Engineer: The target is a polyketide cyclase from Nocardia, possibly a single domain of it: MKMSVEFEINQTAHYPYPAAQVWRLCGTPGRIDQWLPAVKKSWMDGDIRYAELEGGAGQARERITEHNDEQYFYAYDYIDGPLVLKEFSSRFAVSAATDGGCTVVWTARFRADSEAEGAGLKEAVDGMYEGGLEQIGEVLRPGRE

The starting minibinder is: SQKENMMIFMATIFPQRKERLKKRNKRRIERGEGITVKEAIEQVIKLLKKDIRTLITTYKILN

Backbone model:
């Protein structure tokens, strides 16, 4: 039996925009290249999202397992890509906030062969998710030039 | 290999993150939106230290 360690990602951001507006940008999984800086180009083939990563880092494939435009979330599993992320699953969700804005919660979990290896993988995925959430705010910011 | 893939990925996303921070801070300074030049520099240095720590740790683990 292979010994492995579980890691979690929980990235959140608040936006002063209605949830529907953020979901309009982010709620189509195959268009993640519109806002996620690490992704040069993305598309769908059936329920599989393909993401060509920037910098020649390679291509990732993910299966969209759940997609709900009424509740503003989708979930997916990692099939393969430049990083070996074992048993990786993720959920992207937008919730209306009481102040008229919204909150995005982007969570994931995966396993790695050691604590040290998984910590490095977690830093990489955290960095990509954090950058994406920052870019959503930039794309939607009024008066951007 | 996993080592090569991790390093390629980090080498791709960390510079993007740094450039976004620099652009955002430049705009905030130009518009007087609550950050000084010193604070902007300190934020970039903090991010670079974090990224370098991650790269060093990853390199040590994989060698």
């Amino acid at each position: 039996m292979k010994m492995s360690v579980e890691f979690e990602i929980n990235q959140t951001a608040h936006y002063p925009y209605p949830a529907a507006q953020v979901w309009r940008l982010c709620g189509t999984p195959g268009r993640i290249d519109q806002w996620l800086p690490a992704v040069k180009k993305s598309w769908m083939d059936g329920d599989i999202r393909y993401a060509e990563l920037e910098g020649g880092a390679g291509q990732a494939r993910e299966r969209i397992t759940e997609h709900n435009d009424e509740q503003y979330f989708y979930a997916y599993d990692y099939i393969d890509g430049p990083l070996v992320l074992k048993e990786f699953s993720s959920r992207f969700a937008v919730s209306a906030a009481t102040d008229g804005g919204c909150t995005v919660v982007w969570t994931a979990r995966f396993r790695a062969d050691s604590e040290a290896e998984g910590a490095g993988l977690k830093e990489a995925v955290d960095g990509m998710y954090e950058g994406g959430l920052e870019q959503i705010g930039e794309v939607l910011r009024p008066g951007r030039e | 290999s996993q080592k090569e893939n991790m390093m390629i990925f980090m080498a791709t996303i960390f510079p993007q993150r740094k450039e976004r921070l620099k652009k955002r801070n430049k705009r905030r300074i130009e518009r007087g939106e609550g950050i000084t030049v010193k604070e902007a520099i300190e934020q970039v240095i903090k991010l670079l230290k974090k990224d370098i720590r991650t790269l060093i740790t990853t390199y040590k683990i994989l060698n």

Analyst: All structures and binding changes discussed here are computed, not measured in the lab.

Engineer: What does Asn5→Leu/Arg24→Gln do to the binder?

Analyst: Both sit in its first helix, with no contacts to assign because the starting design has no reliable pose. The variant ranks worse. It also lacks a reliable pose, so the cost of adding a hydrophobic group and removing a charge has no structural explanation.

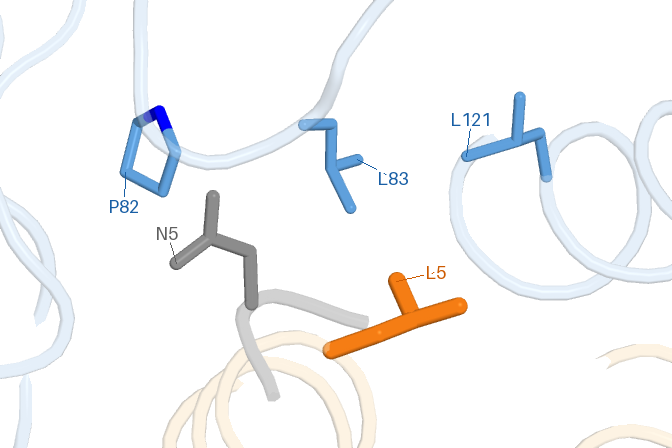
Asn5→Leu near target Pro82, Leu83 and Leu121, with the old side chain gray, the new one orange and target residues blue. Each close-up shows one of several predicted models, with close polar atoms joined by dashes; the discussion ignores those that don't recur across predictions.

Engineer: And Asn5→Phe/Ile8→Met?

Analyst: These are also first-helix positions without defined partners. The pair comes out behind in the prediction. Placement on the target stays uncertain, and the starting design remains the parent sequence.

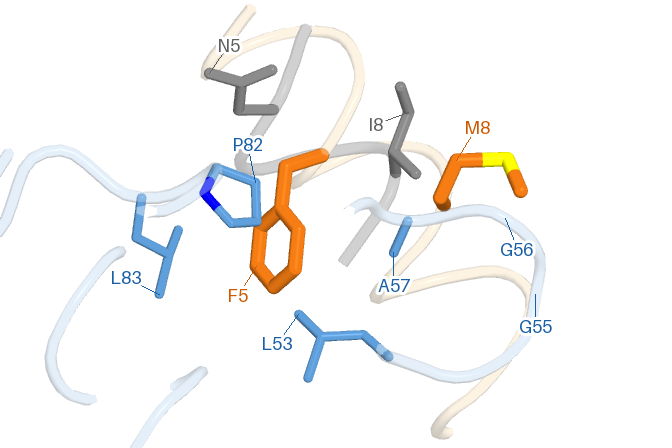
Asn5→Phe/Ile8→Met near target Leu53, Ala57, Pro82 and Leu83.

Engineer: How about Phe9→Leu/Lys50→Arg?

Analyst: Phe9 is in the first helix and Lys50 in the second, again with no known contacts. Predicted binding is stronger, making this the parent sequence. A pose emerges, with Leu9 against target Leu53, Ala57 and Met128, while Arg50 has no consistent partner. Leucine may fit that hydrophobic patch better than a rigid ring, though neither mutation is tested alone.

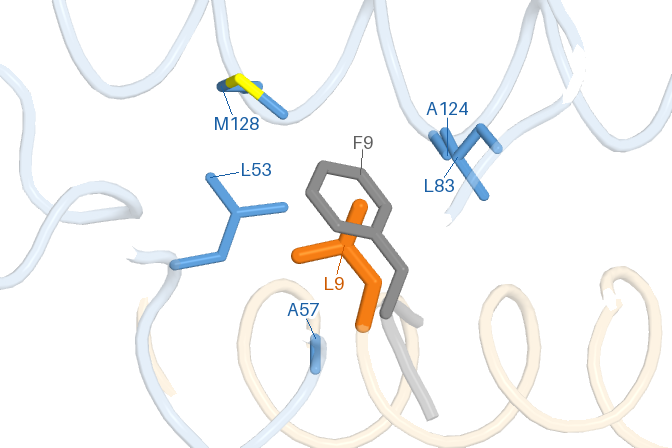
Phe9→Leu among target Leu53, Ala57, Leu83, Ala124 and Met128.

Engineer: What happens with Asn5→Asp/Asp51→His?

Analyst: Asn5 now rests on target Pro82 and hydrogen-bonds to its backbone; Asp51, in the second helix, makes no lasting contact. The variant ranks far worse, and the pose becomes uncertain. Aspartate cannot donate a hydrogen bond as asparagine can, but that need not be the cause.

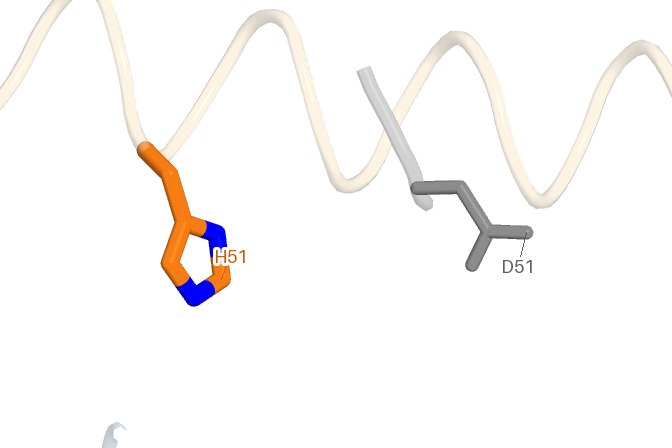
Asp51→His, laid onto the earlier design's pose, with no target residue close enough to draw.

Engineer: And Asn5→Asp/Thr54→Ile?

Analyst: Asn5 has the same hold on target Pro82, and second-helix Thr54 touches target Glu123. This pair is predicted to be strongly deleterious. Both mutations remove a hydrogen-bond donor, but with no dependable pose I cannot tell which matters.

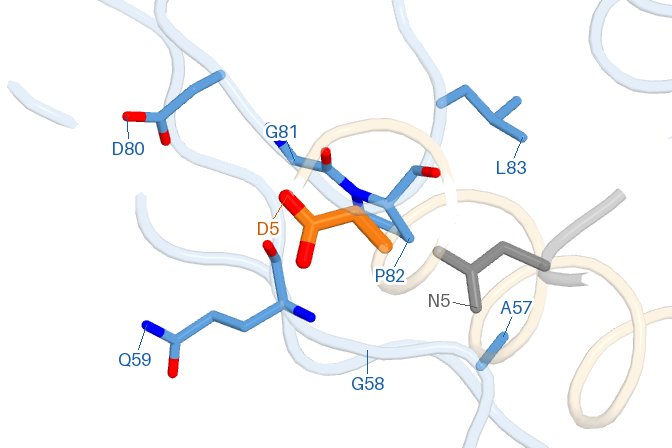
Asn5→Asp, laid onto the earlier design's pose, near target Ala57, Gly81, Pro82 and Leu83.

Engineer: What about Asn5→Asp/Lys18→Ala?

Analyst: Asn5 again starts on target Pro82, while first-helix Lys18 has no regular partner. The variant comes out far ahead in the prediction and becomes the parent sequence. Asp5 lies against target Ala57 and Pro82, and binder Leu9 also reaches Pro82. Binder Gln2 leaves target Leu83, Val84 and Glu117 to touch Pro82 and hydrogen-bond to the Gly81 backbone. Ala18 stays out of contact but may stabilize the helix. Evidently the outcome with Asp5 depends on the accompanying mutation.

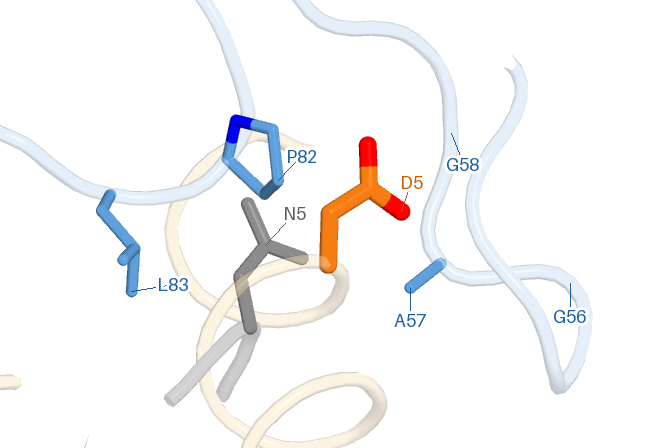
Asn5→Asp beside target Ala57, Pro82 and Leu83.

Engineer: How does Ile29→Val/Leu48→Ile fare?

Analyst: These residues, one in each binder helix, have no persistent target contacts. Predicted binding is much weaker. Their replacements also stay clear, and binder Phe14 even gains target Ala124, so the contacts don't explain the loss. Altered packing within the binder is one possibility.

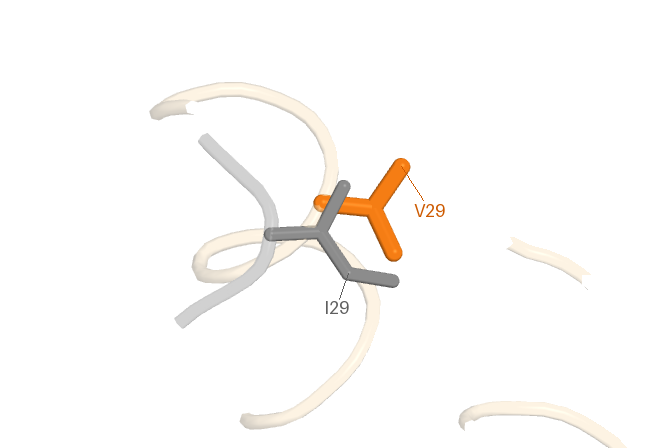
Ile29→Val, with no target residue close enough to draw.

Engineer: What does Phe14→Leu/Arg20→Glu do?

Analyst: In the first helix, Phe14 leans on target Glu123. Arg20 forms salt bridges with target Glu130 and Glu134, touches Gly131 and hydrogen-bonds to the Gly127 backbone. The variant ranks far worse and has no trustworthy pose. A glutamate facing that acidic target helix would probably be repelled, and losing the aromatic ring may contribute.

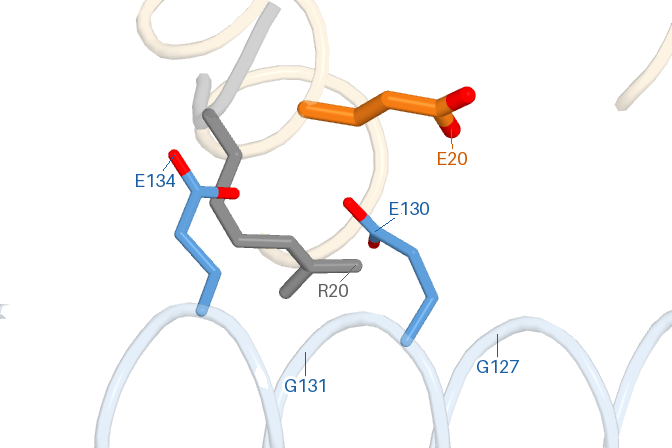
Arg20→Glu, laid onto the earlier design's pose, near target Gly127, Glu130, Gly131 and Glu134.

Engineer: And Phe14→Met/Ile61→Val?

Analyst: Phe14 contacts target Glu123, while Ile61, near the end of the second helix, meets target Ala116 and Glu117. The pair falls far behind in the prediction, with no settled pose. Both replacements are smaller and may cover the target helix less well.

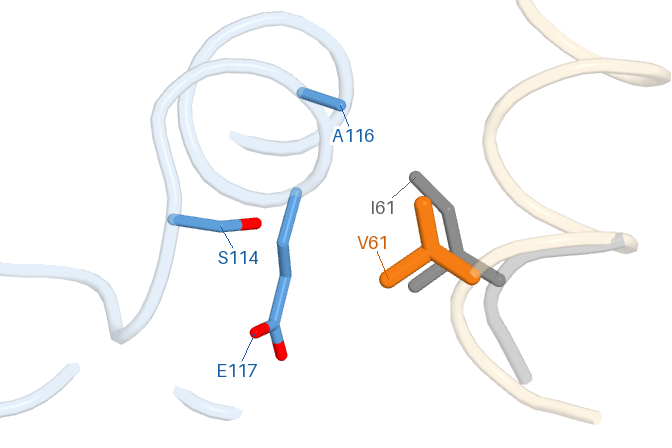
Ile61→Val near target Ser114, Ala116 and Glu117.

Engineer: What about Ile29→Val/Ile35→Leu/Asp51→His?

Analyst: None of these holds a target contact; Ile35 lies in the loop joining the binder's helices. The combination is predicted to be highly deleterious, leaving the pose unresolved. Lost contacts offer no explanation. Val29 appears in another large loss, making it a suspect, but it is never isolated.

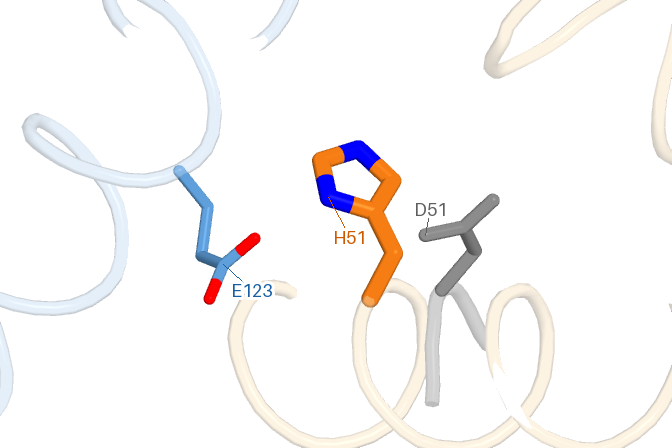
Asp51→His, laid onto the earlier design's pose, near target Glu123.

Engineer: How does Ile8→Lys/Asp51→His/Thr54→Ile do?

Analyst: Ile8 touches target Ala57, Thr54 touches target Glu123, and Asp51 has no partner. This variant ranks better and takes over as the parent sequence. Lys8 keeps Ala57, His51 hydrogen-bonds to Glu123, and Ile54 contacts both Gly120 and Glu123. Binder Leu9 trades target Pro82 for Met128, and binder Arg20 loses its salt bridge to Glu134. Removing a negative charge near Glu123 may help, but His51 and Ile54 both appeared in losing variants, so any benefit seems to depend on context.

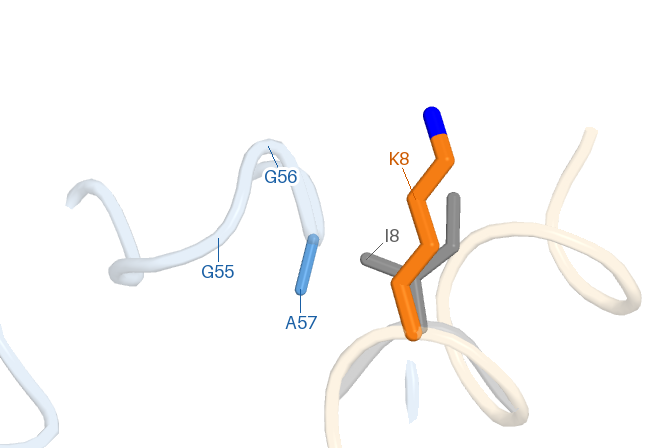
Ile8→Lys beside target Gly55, Gly56 and Ala57.

Engineer: And Gln2→Glu/Leu9→Ala?

Analyst: Gln2 hydrogen-bonds to the target's Gly81 backbone and touches Pro82. Leu9 nestles among target Leu53, Ala57, Leu83 and Met128. Predicted binding is weaker. Glu2 loses its hold, and Ala9 retains only Leu83. A missing hydrogen-bond donor and an underfilled hydrophobic patch probably outweigh new contacts made by binder Met10, Thr12 and Arg17.

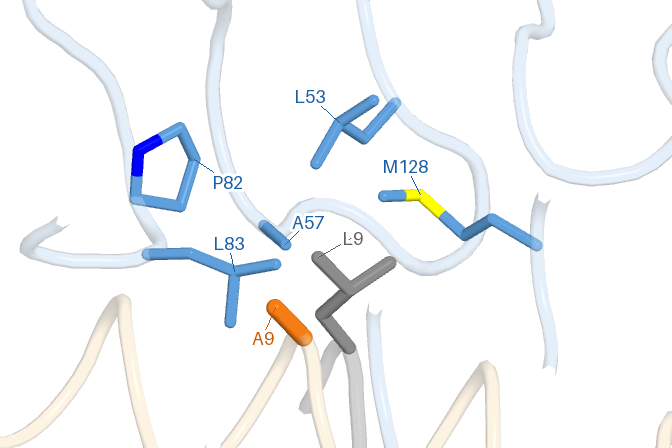
Leu9→Ala among target Leu53, Ala57, Pro82, Leu83 and Met128.

Engineer: What comes of Lys8→Asp/Arg17→Gln?

Analyst: Lys8 lies on target Ala57. First-helix Arg17 touches target Asp126 and forms salt bridges with Glu123 and Glu130. The variant comes out far behind in the prediction, without a credible pose. Glutamine cannot make those salt bridges, and aspartate adds negative charge against an acidic target, so both could hurt.

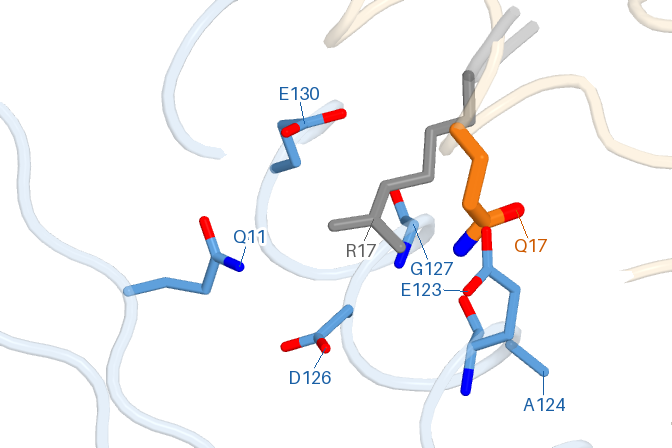
Arg17→Gln, laid onto the earlier design's pose, near target Glu123, Asp126 and Glu130.

Engineer: How about Asp5→His/Met10→Gln?

Analyst: Asp5 sits against target Ala57 and Pro82, and first-helix Met10 covers target Gly120. This ranks far worse, and its placement is unclear. Histidine may crowd the target loops, while polar glutamine may be a poorer cover for the surface that glycine leaves open.

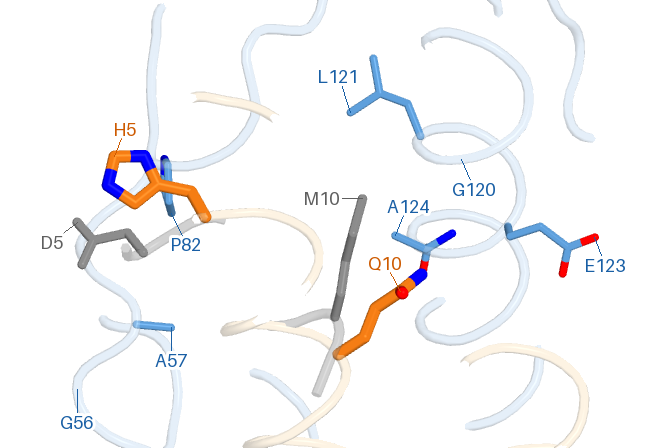
Asp5→His/Met10→Gln near target Ala57, Pro82, Gly120 and Leu121.

Engineer: And Met6→Val/Leu9→Lys?

Analyst: First-helix Met6 spans target Pro82, Leu83 and Val84, next to Leu9 on the Leu53, Ala57, Leu83 and Met128 patch. Predicted binding drops sharply, and no firm pose remains. Lysine would bring a charge into hydrophobic surroundings, and valine probably lacks methionine's reach.

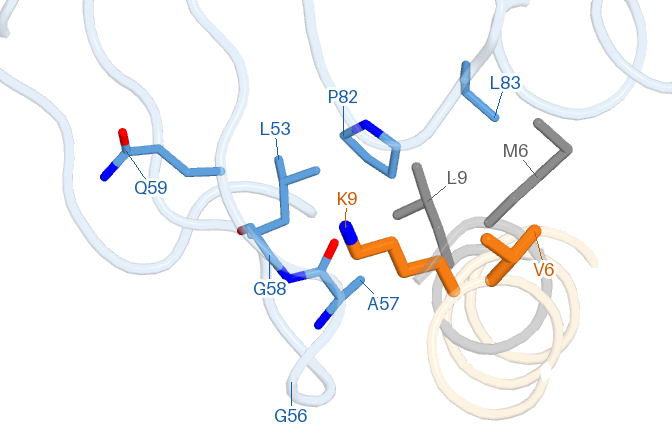
Met6→Val/Leu9→Lys, laid onto the earlier design's pose, near target Leu53, Ala57, Pro82 and Leu83.

Engineer: What does Pro15→Leu/Glu33→Asp do?

Analyst: Neither first-helix Pro15 nor loop residue Glu33 engages the target. The pair is predicted to be beneficial and becomes the parent sequence. The new residues stay off the target too, but binder Gln16 gains a hydrogen bond to the Pro37 backbone, and binder Leu9 and Thr12 pick up target Pro82 and Glu54. Some packing against target Ala124, Asp126 and Glu130 is lost. Removing a proline may let the helix sit more regularly, though Asp33 could contribute.

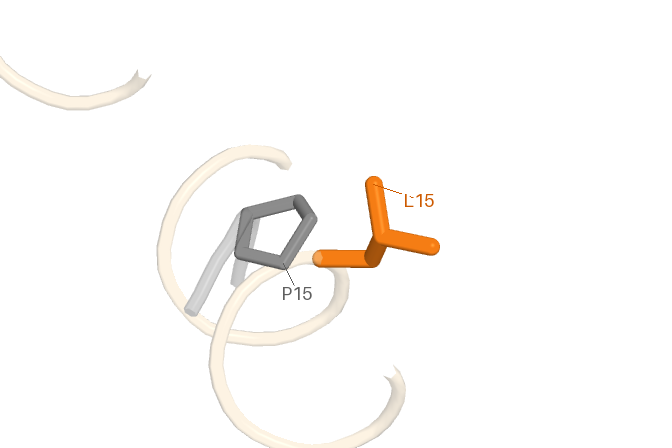
Pro15→Leu, with no target residue close enough to draw.

Engineer: What about Asp5→Ala/Lys8→Glu/Phe14→Asn?

Analyst: Asp5 touches target Ala57 and Pro82, Lys8 touches Ala57, and Phe14 touches Glu123. The variant ranks far worse. Glu8 keeps Ala57, but Ala5 retains only Pro82 and Asn14 loses contact. Binder Met6 also slips off Pro82, and binder Arg20 loses its hydrogen bond to Gly127. Smaller side chains probably loosen the fit, and the charge reversal may add to that.

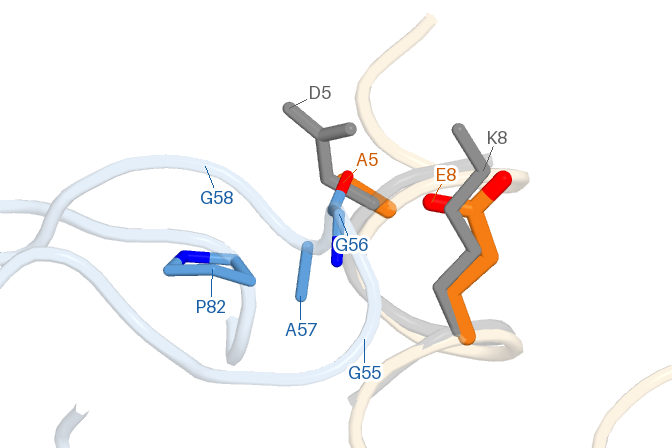
Asp5→Ala/Lys8→Glu near target Gly56, Ala57 and Pro82.

Engineer: And Lys8→Ile/Ile54→Thr?

Analyst: Lys8 rests on target Ala57 and Ile54 on target Glu123. Restoring the starting residues is predicted to be about neutral, so the parent sequence stays. Ile8 touches target Gly55 as well as Ala57, and Thr54 hydrogen-bonds to Glu123, while binder Arg17 loses its salt bridge there. The changes may offset each other, or both positions may simply be tolerant.

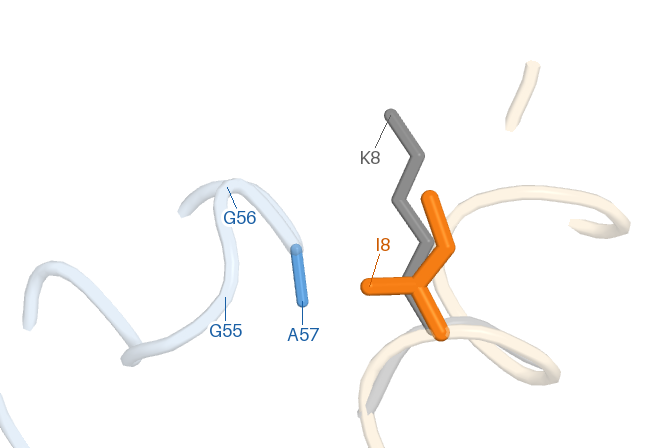
Lys8→Ile beside target Gly55, Gly56 and Ala57.

Engineer: Which design is best overall?

Analyst: The one carrying Asn5→Asp/Ile8→Lys/Phe9→Leu/Pro15→Leu/Lys18→Ala/Glu33→Asp/Lys50→Arg/Asp51→His/Thr54→Ile. It ranks far better than the start and has a confidently predicted interface: SQKEDMMKLMATIFLQRAERLKKRNKRRIERGDGITVKEAIEQVIKLLKRHIRILITTYKILN

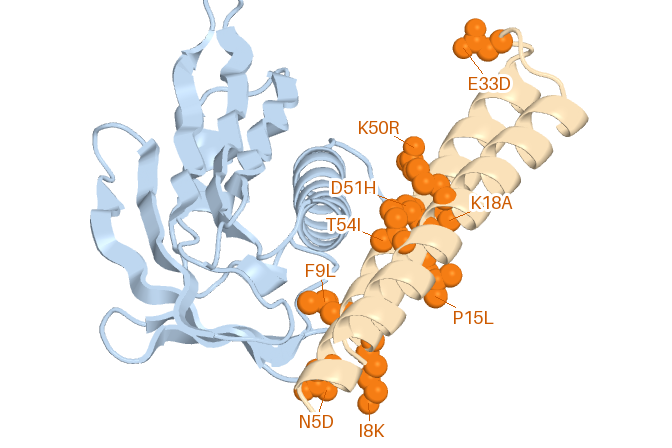
The final complex, with the target pale blue, the binder pale orange and side chains that differ from the start as orange spheres.

Engineer: What does this target want from a binder?

Analyst: The predictions favor a first helix that is hydrophobic at its center and positively charged farther along. Binder Leu9 fills the patch around target Leu53, Leu83 and Met128, supported by Met6, Met10 and Ile13. Toward the binder's N-terminus, Gln2 offers a hydrogen bond to the target's Gly81 backbone, and compact Asp5 fits against Ala57 and Pro82, although its value depends on context.

Binder Arg17, Arg20, Arg24 and Arg50 form salt bridges with the target helix bearing Glu123, Glu130 and Glu134. Binder Phe14 and Ile61 add bulky packing along that helix, and Gln16 reaches the target's Pro37 backbone. Position 8 accepts lysine or isoleucine and position 54 isoleucine or threonine, at least when swapped together.

Because the mutations come in groups, individual effects remain inferences. The predictions favor avoiding a tiny or charged residue at 9, an acid at 8, loss of the arginines at 17 and 20, and replacement of Phe14. Away from the interface, they lean toward keeping Ile29 and having no proline at 15.